Substitutions in a minibinder against a four-helix bundle copper-binding protein

The binder covered a mostly helical surface on a four-helix bundle copper-binding protein from Chitinophagaceae. Two tryptophans, a leucine and an isoleucine lay there among polar and charged side chains, with the target's N-terminal loop at one edge. The binder, 84 residues long, met this surface with its third and fourth helices.

Target sequence: MTALAPSAQACLEAWINCENLLAEISLRQPGYAHSLEKTLDDCALMCMETWQAIKSNDPNTRNMMLLCIGLCEECADACNRYNDPFFSQCARACRKCANRMADVSLQSVLLQ

Starting binder sequence: SEEEVFRELLESIQEFLDRATPREREVAAPIIERLMPVAGDFHDFADVADELLDEYKEDEEAFEVAMDLTELFMFYFQGLKKLQ

This is the structural model for those sequences.
Amino acid sequence: MTALAPSAQACLEAWINCENLLAEISLRQPGYAHSLEKTLDDCALMCMETWQAIKSNDPNTRNMMLLCIGLCEECADACNRYNDPFFSQCARACRKCANRMADVSLQSVLLQ
Amino acid sequence: SEEEVFRELLESIQEFLDRATPREREVAAPIIERLMPVAGDFHDFADVADELLDEYKEDEEAFEVAMDLTELFMFYFQGLKKLQ
């Protein structure tokens, strides 16, 4: 986990922030777009599974990190449509996660 | 039930502590003390978890303990969500 520690931290934080935003929008305002909730749910699930793969040294970790990058960037884009600090916090966490994973995954040729 | 989900959290924490080194147990105790009071509210938990992960990020061993314990609480909240 040492070489992937920054990715693991960012992944866990993204998981927490996606769930936190889901909890907040369910309390604040019914009628948020269903696609927003699905995007948050998918991203949270992917971050959770990717975090567990990193922790266990799963042989599928690289592929999961690549998928996680895409979902995190989609989630960050969706959150950035709203001019709201709560959404911005989630977007930053997801963007940070995608960036940390991209940094490591670009070296994946060396790990093959 | 809520009580059963909470018992599962306590059992998971105990299993973590049983497998931990003495140093990891020393680090874990204050983290558990900060997380237990917020086990009833996910927003409060998320705030405390973010603070813990940021506070420990310069100490690799303590940071890994913080992440592992945070995960146990995440699963606890998922268990509560399934009941509700």
């Amino acid at each position: 986990m040492t070489a992937l520690a920054p990715s693991a931290q960012a992944c866990l934080e993204a998981w927490i922030n996606c769930e936190n935003l889901l909890a907040e929008i369910s309390l604040r305002q019914p009628g948020y777009a269903h696609s927003l909730e699905k995007t948050l749910d998918d991203c949270a699930l992917m971050c959770m599974e990717t975090w567990q793969a990193i922790k266990s040294n799963d042989p599928n970790t690289r592929n999961m990190m690549l998928l996680c990058i895409g979902l995190c960037e989609e989630c960050a884009d969706a959150c950035n449509r709203y001019n709201d600090p709560f959404f911005s916090q989630c977007a930053r966490a997801c963007r940070k996660c995608a960036n940390r994973m991209a940094d490591v995954s670009l070296q994946s040729v060396l790990l093959q | 039930s809520e009580e059963e989900v909470f018992r599962e959290l306590l059992e998971s924490i105990q299993e973590f502590l049983d497998r931990a080194t003495p140093r990891e147990r020393e680090v874990a105790a204050p983290i558990i003390e900060r997380l237990m009071p917020v086990a009833g509210d996910f927003h409060d938990f998320a705030d405390v978890a973010d603070e813990l992960l940021d506070e420990y990020k310069e100490d690799e061993e303590a940071f890994e303990v913080a992440m592992d314990l945070t995960e146990l609480f995440m699963f606890y909240f998922q268990g509560l969500k399934k009941l509700q």

Every structure and outcome here was computed, with a model's rating of the predicted interface standing in for an assay. Each mutant was built on the best design so far, called the reference, and compared with it. All substitutions were in the binder.

The first mutant was E60W+E71N, both in helix 4. Glu60 had hydrogen-bonded to the target's Thr2, while Glu71 had packed against its Trp15 and Trp51 and formed a salt bridge with its Lys55. The mutant scored far below the reference. The model could not place it reliably, so no new contacts could be read. Asparagine's shorter, uncharged side chain may have served position 71 poorly, but the bulky Trp60 could also have been responsible.

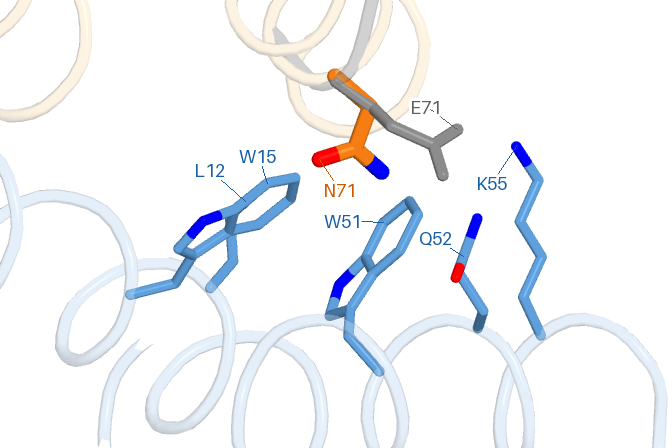
E71N overlaid on the reference pose near target Trp15, Trp51 and Lys55, with the old side chain gray, the new one orange and target residues blue. The close-ups each come from a single predicted structure, whose polar contacts are dashed; the text goes by what most predictions agree on, which may be fewer bonds.

M67F+Q84R changed a helix 4 methionine that lay against the target's Leu12 and Trp51, along with a terminal glutamine that had no consistent partner. It ranked far lower. Phe67 touched Met1, Ala8, Trp51, Ile54 and Lys55 in a shifted pose, and binder His43 left the target's Ala23 and Glu24. Arg84 made no lasting contact. A rigid ring may have fitted less easily than flexible methionine, although neither substitution was tested alone.

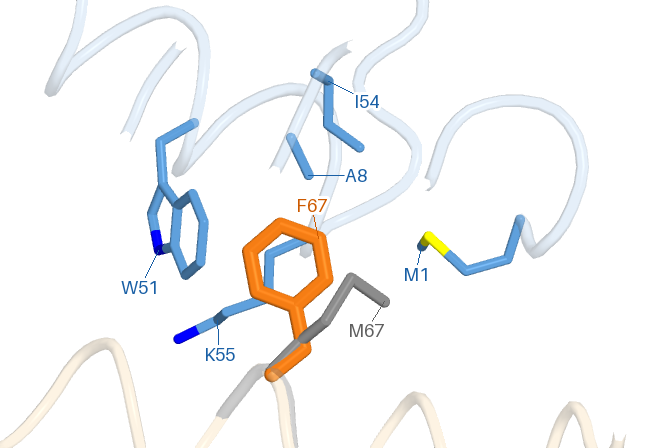
M67F with target Ala8, Trp51, Ile54 and Lys55, the old binder overlaid on the mutant pose.

Next came H43Q+T70R. In helix 3, His43 had hydrogen-bonded to the target's Asn20 and Glu24 and packed on both, as well as on Ala23; in helix 4, Thr70 had touched its Leu12. The pair underperformed badly in silico, and no dependable pose emerged. Losing the imidazole ring or pressing a long, charged arginine against leucine could each have been costly.

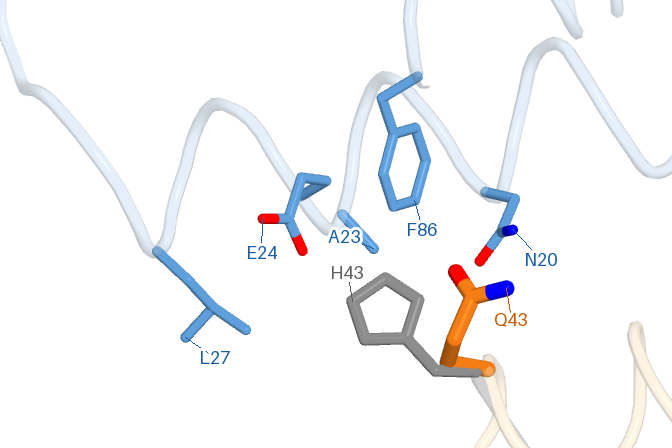
H43Q overlaid on the reference pose near target Asn20, Ala23 and Glu24.

K81A replaced the helix 4 lysine that formed a salt bridge with the target's Glu19. This mutant was inferior by the score. The binder adopted a different pose, with Ala81 against Glu19 and Asn20. The charge pair had probably helped to hold this end of the helix in position.

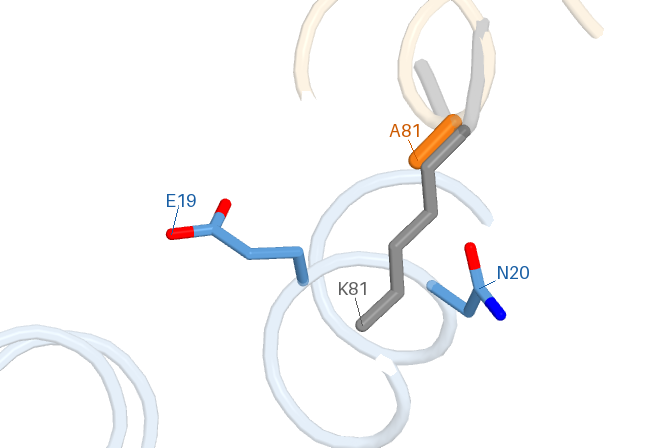
K81A with target Glu19 and Asn20, the old binder overlaid on the mutant pose.

M74Q+F75L altered neighbors in helix 4. Met74 had lain across the target's Trp15, Ile16 and Glu19, and Phe75 had also rested on Trp15. The result fell far below the reference. In a displaced pose, Gln74 touched Trp15 and Met48 and hydrogen-bonded to Gln52, while Leu75 had no regular partner and binder His43 lost its bond to Glu24. Together, a polar amide and a smaller side chain presumably gave poorer nonpolar cover around Trp15.

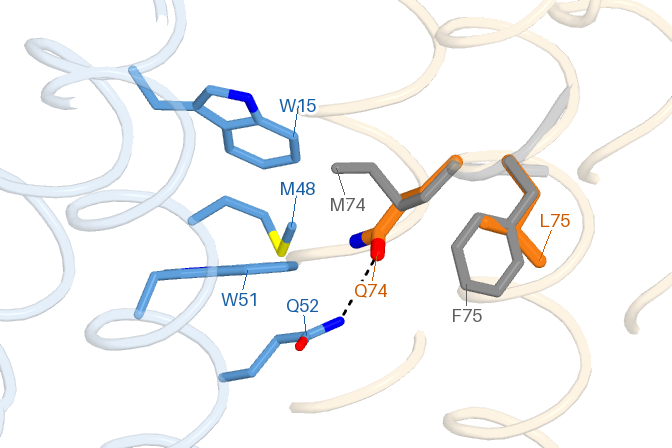
M74Q+F75L with target Trp15, Met48 and Gln52, the old binder overlaid on the mutant pose.

D50L changed a helix 3 aspartate that only grazed the target's Glu13 and Asn17. It ranked far higher and became the reference. Leu50 packed against Glu13 and Ile16. The likely benefit was twofold: a negative charge was removed from beside a glutamate, and a nonpolar side chain now covered the isoleucine.

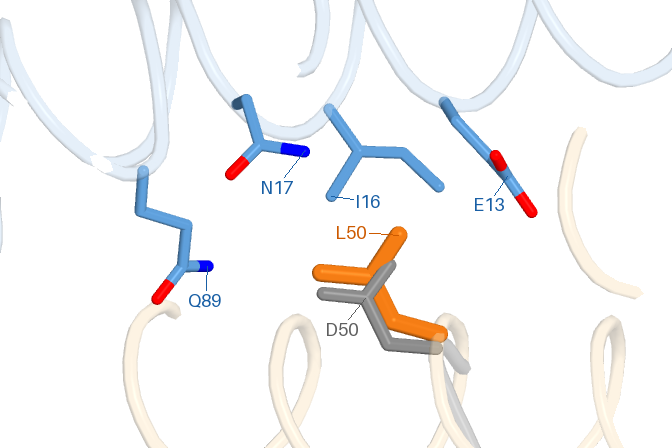
D50L with target Glu13, Ile16 and Asn17.

On that background, A46Q+E60S replaced the helix 3 alanine resting on the target's Asn20 and the glutamate bonded to its Thr2. The mutant was greatly inferior by the score. Gln46 touched Ile16 and Asn20 and hydrogen-bonded to Asn17 and Asn20, but Ser60 lost Thr2, and binder His43 lost its packing on Asn20 and Ala23 and its bond to Glu24. The larger residue at 46 may have crowded the histidine, though the pair left the cause unresolved.

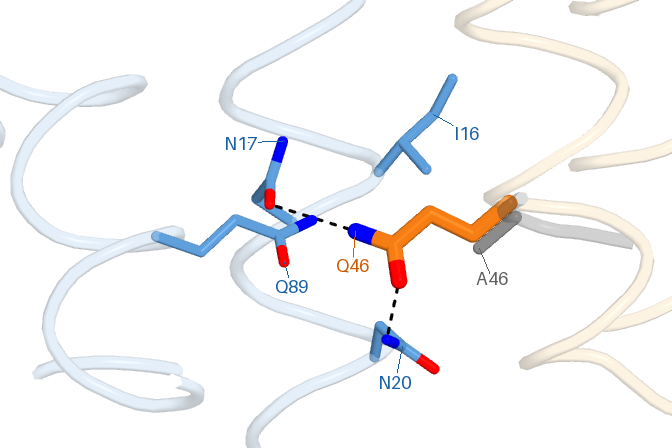
A46Q with target Ile16, Asn17 and Asn20.

T70I exchanged the threonine against the target's Leu12 for another beta-branched residue. It scored level with the reference and was not kept. Ile70 packed on the same leucine; elsewhere, binder Glu71 gained a hydrogen bond to Trp51 and Met67 lost a contact with Ala8. The extra nonpolar bulk seemed to be tolerated without adding much.

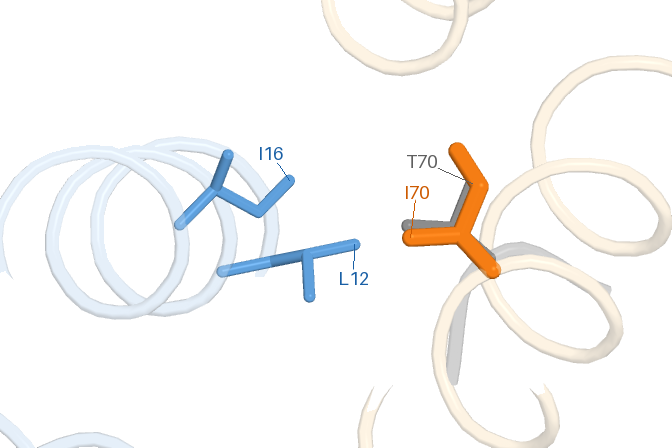
T70I with target Leu12 and Ile16.

L50I+L53Q changed two helix 3 leucines, the first lying on the target's Glu13 and Ile16, the second on its Leu12. This mutant ranked lower. Ile50 retained only Ile16, and Gln53 merely brushed Gln9, Leu12, Glu13 and Ile16. Looser packing along helix 3 was a plausible cause, and a new salt bridge from binder Lys81 to Asp41 did not make up the difference.

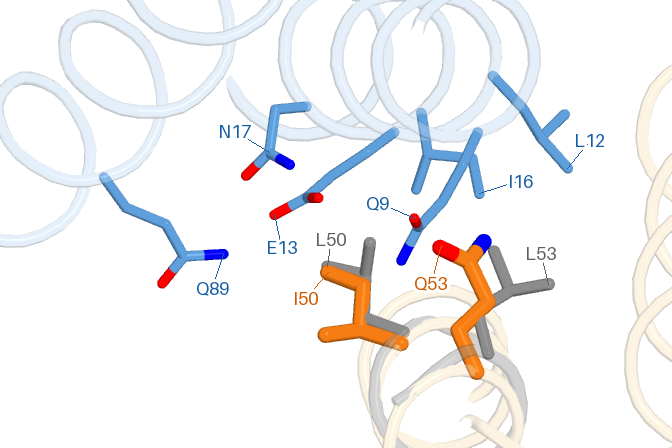
L50I+L53Q with target Gln9, Leu12, Glu13 and Ile16.

T70I+L72K again replaced the threonine on the target's Leu12, this time with a change at a helix 4 leucine that had no regular target contact. The pair was about equal to the reference, which stayed in place. Ile70 lay on Leu12, and Lys72 remained clear of the target, which probably explained why its charge was tolerated.

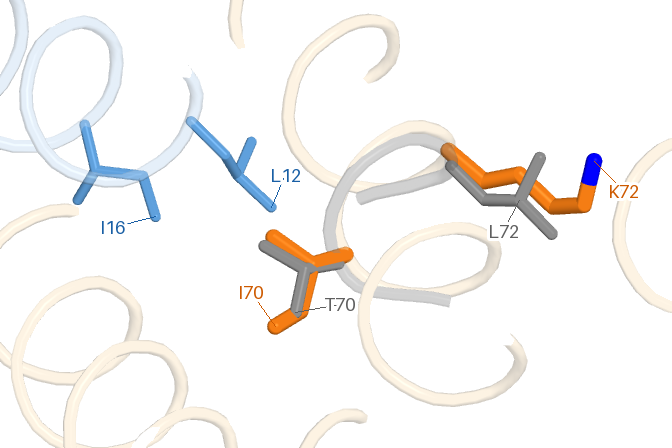
T70I+L72K with target Leu12 and Ile16.

F42Y added a hydroxyl to the helix 3 ring that packed on the target's Glu19 and Asn20. The ranking was essentially unchanged, and Phe42 was retained. Tyr42 kept both contacts and hydrogen-bonded to the backbone of Ile16. That bond may only have repaid the cost of taking the hydroxyl out of water.

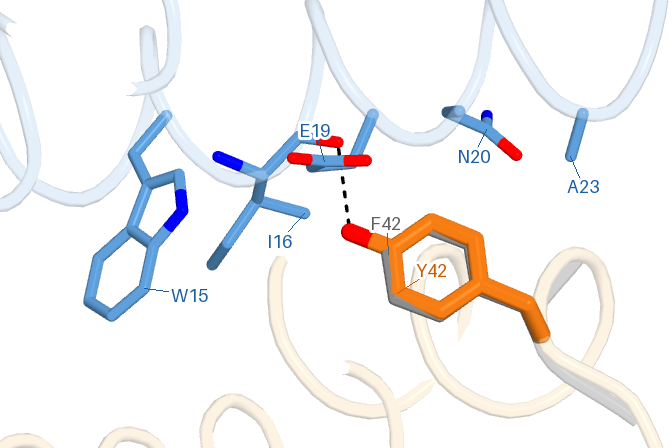
F42Y with target Ile16, Glu19 and Asn20.

M74I+F75Y returned to the methionine spanning the target's Trp15, Ile16 and Glu19 and the phenylalanine on Trp15. It underperformed in silico by a wide margin. The pose moved: Ile74 lay on Trp15, Met48 and Trp51, Tyr75 hydrogen-bonded to Gln52, and binder His43 came away from Ala23 and Glu24. Since even these conservative changes fared poorly together, side-chain shape probably mattered here as well as polarity.

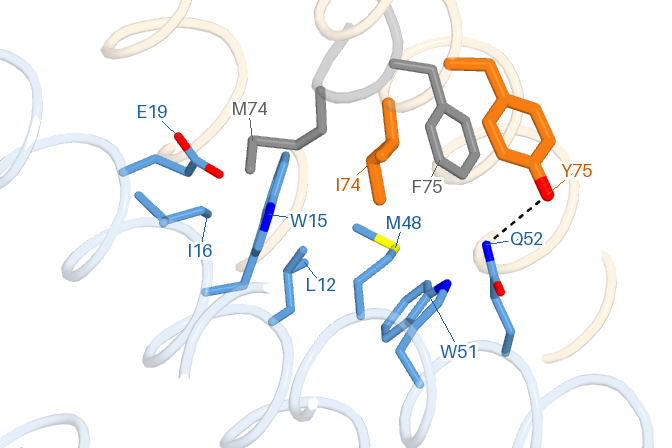
M74I+F75Y with target Trp15, Met48, Trp51 and Gln52.

F63L+T70I changed the helix 4 phenylalanine on the target's Gln9 and the threonine on its Leu12. The mutant scored above the reference and replaced it, carrying both substitutions forward with D50L. Leu63 and Ile70 kept the same partners. Nearby, binder Leu53 gained a backbone hydrogen bond to Gln9 and packing on Glu13, while Met67 traded Ala8 for Gln9. Because T70I alone had been neutral, the gain appeared to need Leu63, alone or with Ile70; its smaller size may have let the helices settle closer.

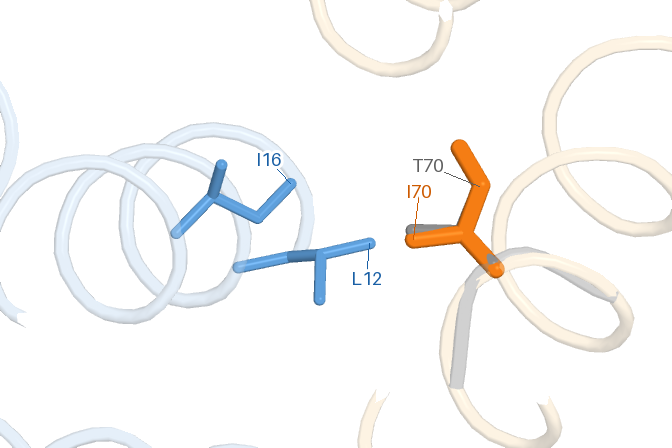
T70I, one of the pair F63L+T70I, with target Leu12 and Ile16.

L53S shortened the leucine that now packed on the target's Leu12 and Glu13 and bonded through its backbone to Gln9. It ranked far lower. Ser53 preserved the backbone bond but neither packing contact, and binder Glu60 lost its bond to Thr2. Together with the earlier glutamine mutant, this suggested a need for nonpolar bulk at 53.

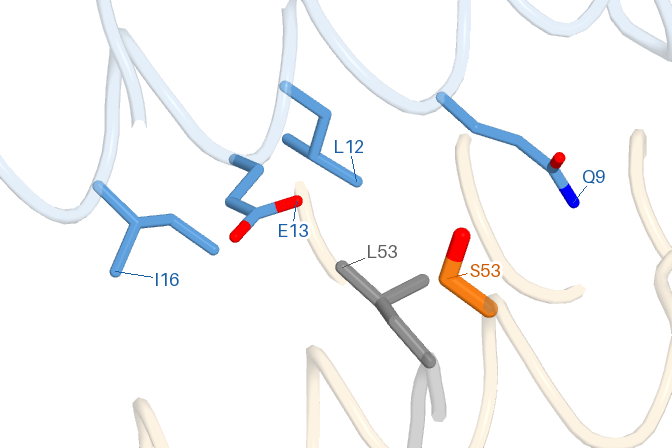
L53S with target Gln9, Leu12 and Glu13.

F42Y was then made on the current reference, where Phe42 still lay on the target's Glu19 and Asn20. It scored about the same and was set aside. Tyr42 again held those contacts and bonded to the Ile16 backbone, while binder His43 lost its bond to Glu24. Either aromatic ring apparently suited the site.

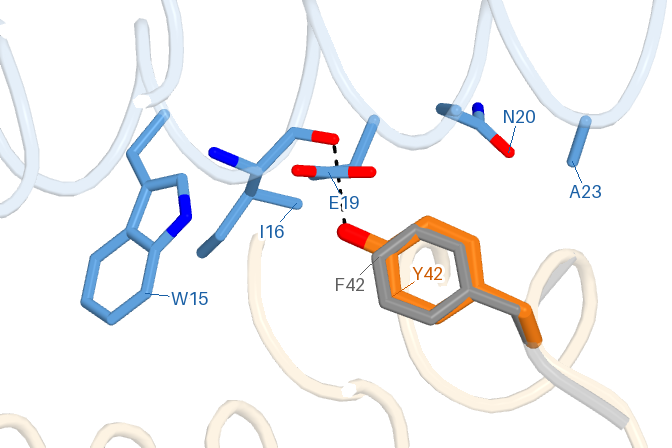
F42Y with target Ile16, Glu19 and Asn20.

E60D shortened the glutamate that hydrogen-bonded to and packed on the target's Thr2. The mutant was comparable by the score, and the reference stood. Asp60 scarcely reached Thr2, which implied that this contact with the terminal loop contributed little.

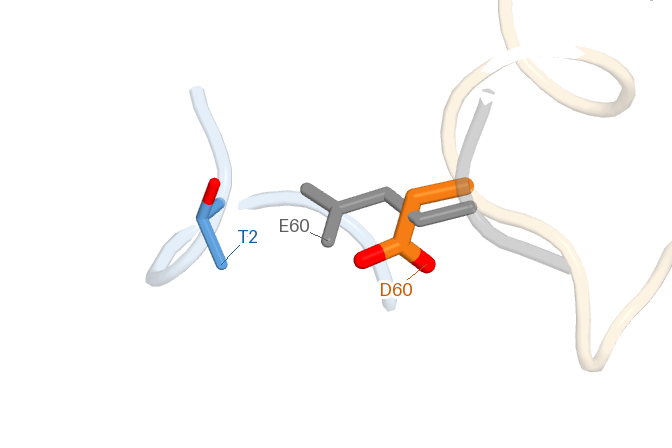
E60D with target Thr2.

L53M put methionine in place of the leucine touching the target's Gln9, Leu12 and Glu13. It ranked alongside the reference without displacing it. Met53 reproduced the packing and the backbone bond, although binder Glu60 lost its bond to Thr2. A nonpolar side chain of similar size seemed sufficient.

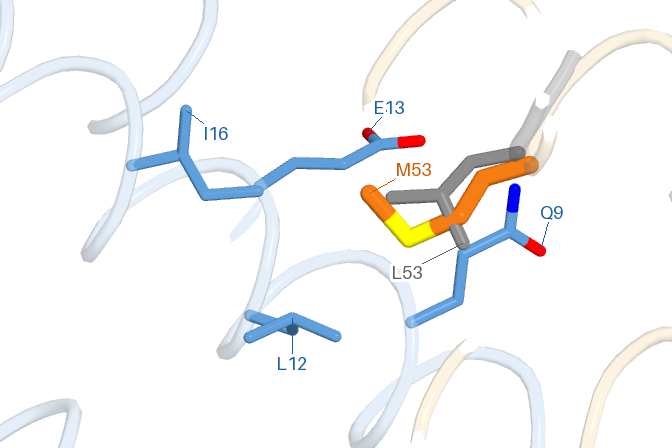
L53M with target Gln9, Leu12 and Glu13.

E60D+E64D shortened two helix 4 glutamates, the first bonded to the target's Thr2 and the second without a consistent partner. There was no appreciable change in silico, and neither was adopted. Asp60 made no lasting contact, Asp64 just grazed Met1, and binder Glu71 lost its salt bridge to Lys55. These polar contacts at the rim appeared dispensable in this mutant.

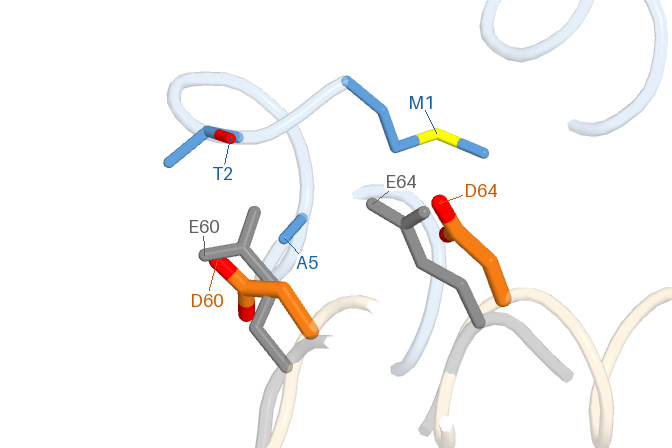
E60D+E64D with target Met1, Thr2 and Ala5.

The best design overall was D50L+F63L+T70I, which ranked far higher than the starting binder and had a confidently predicted interface.

Final binder sequence: SEEEVFRELLESIQEFLDRATPREREVAAPIIERLMPVAGDFHDFADVALELLDEYKEDEEALEVAMDLIELFMFYFQGLKKLQ

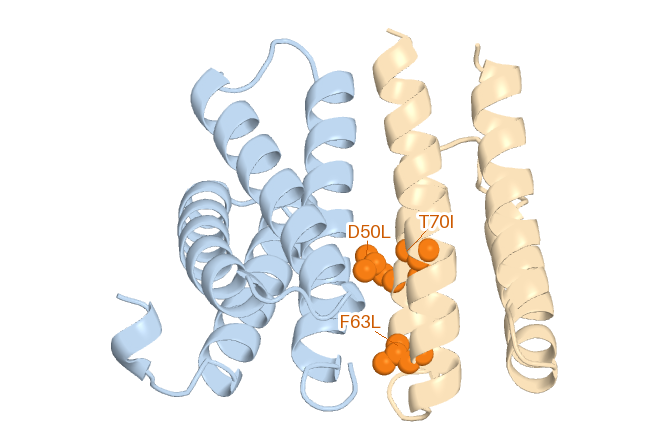
The final complex, with the target pale blue, the binder pale orange and side chains that differ from the start as orange spheres.

The predictions favored continuous nonpolar cover over the target's Leu12, Trp15, Ile16 and Trp51. On the binder, the clearest preferences were leucine over aspartate at 50, facing Glu13 and Ile16, and leucine or methionine at 53, facing Leu12. Leu63 against Gln9 was favored in combination with Ile70. Met67, Met74 and Phe75 were best left in place, although the evidence for them came from double mutants.

Around that core, the predictions favored Lys81 opposite the target's Glu19 and accepted either phenylalanine or tyrosine at 42. Paired substitutions also argued, less firmly, for keeping His43 and a small Ala46 at Asn20, and Glu71 beside the tryptophans. Position 60 tolerated aspartate, and position 72 a lysine. The things to avoid were an acid at 50, a small or polar residue at 53, and changes that shifted the pose or pulled His43 off Ala23 and Glu24 together. New hydrogen bonds did not in themselves improve predicted binding.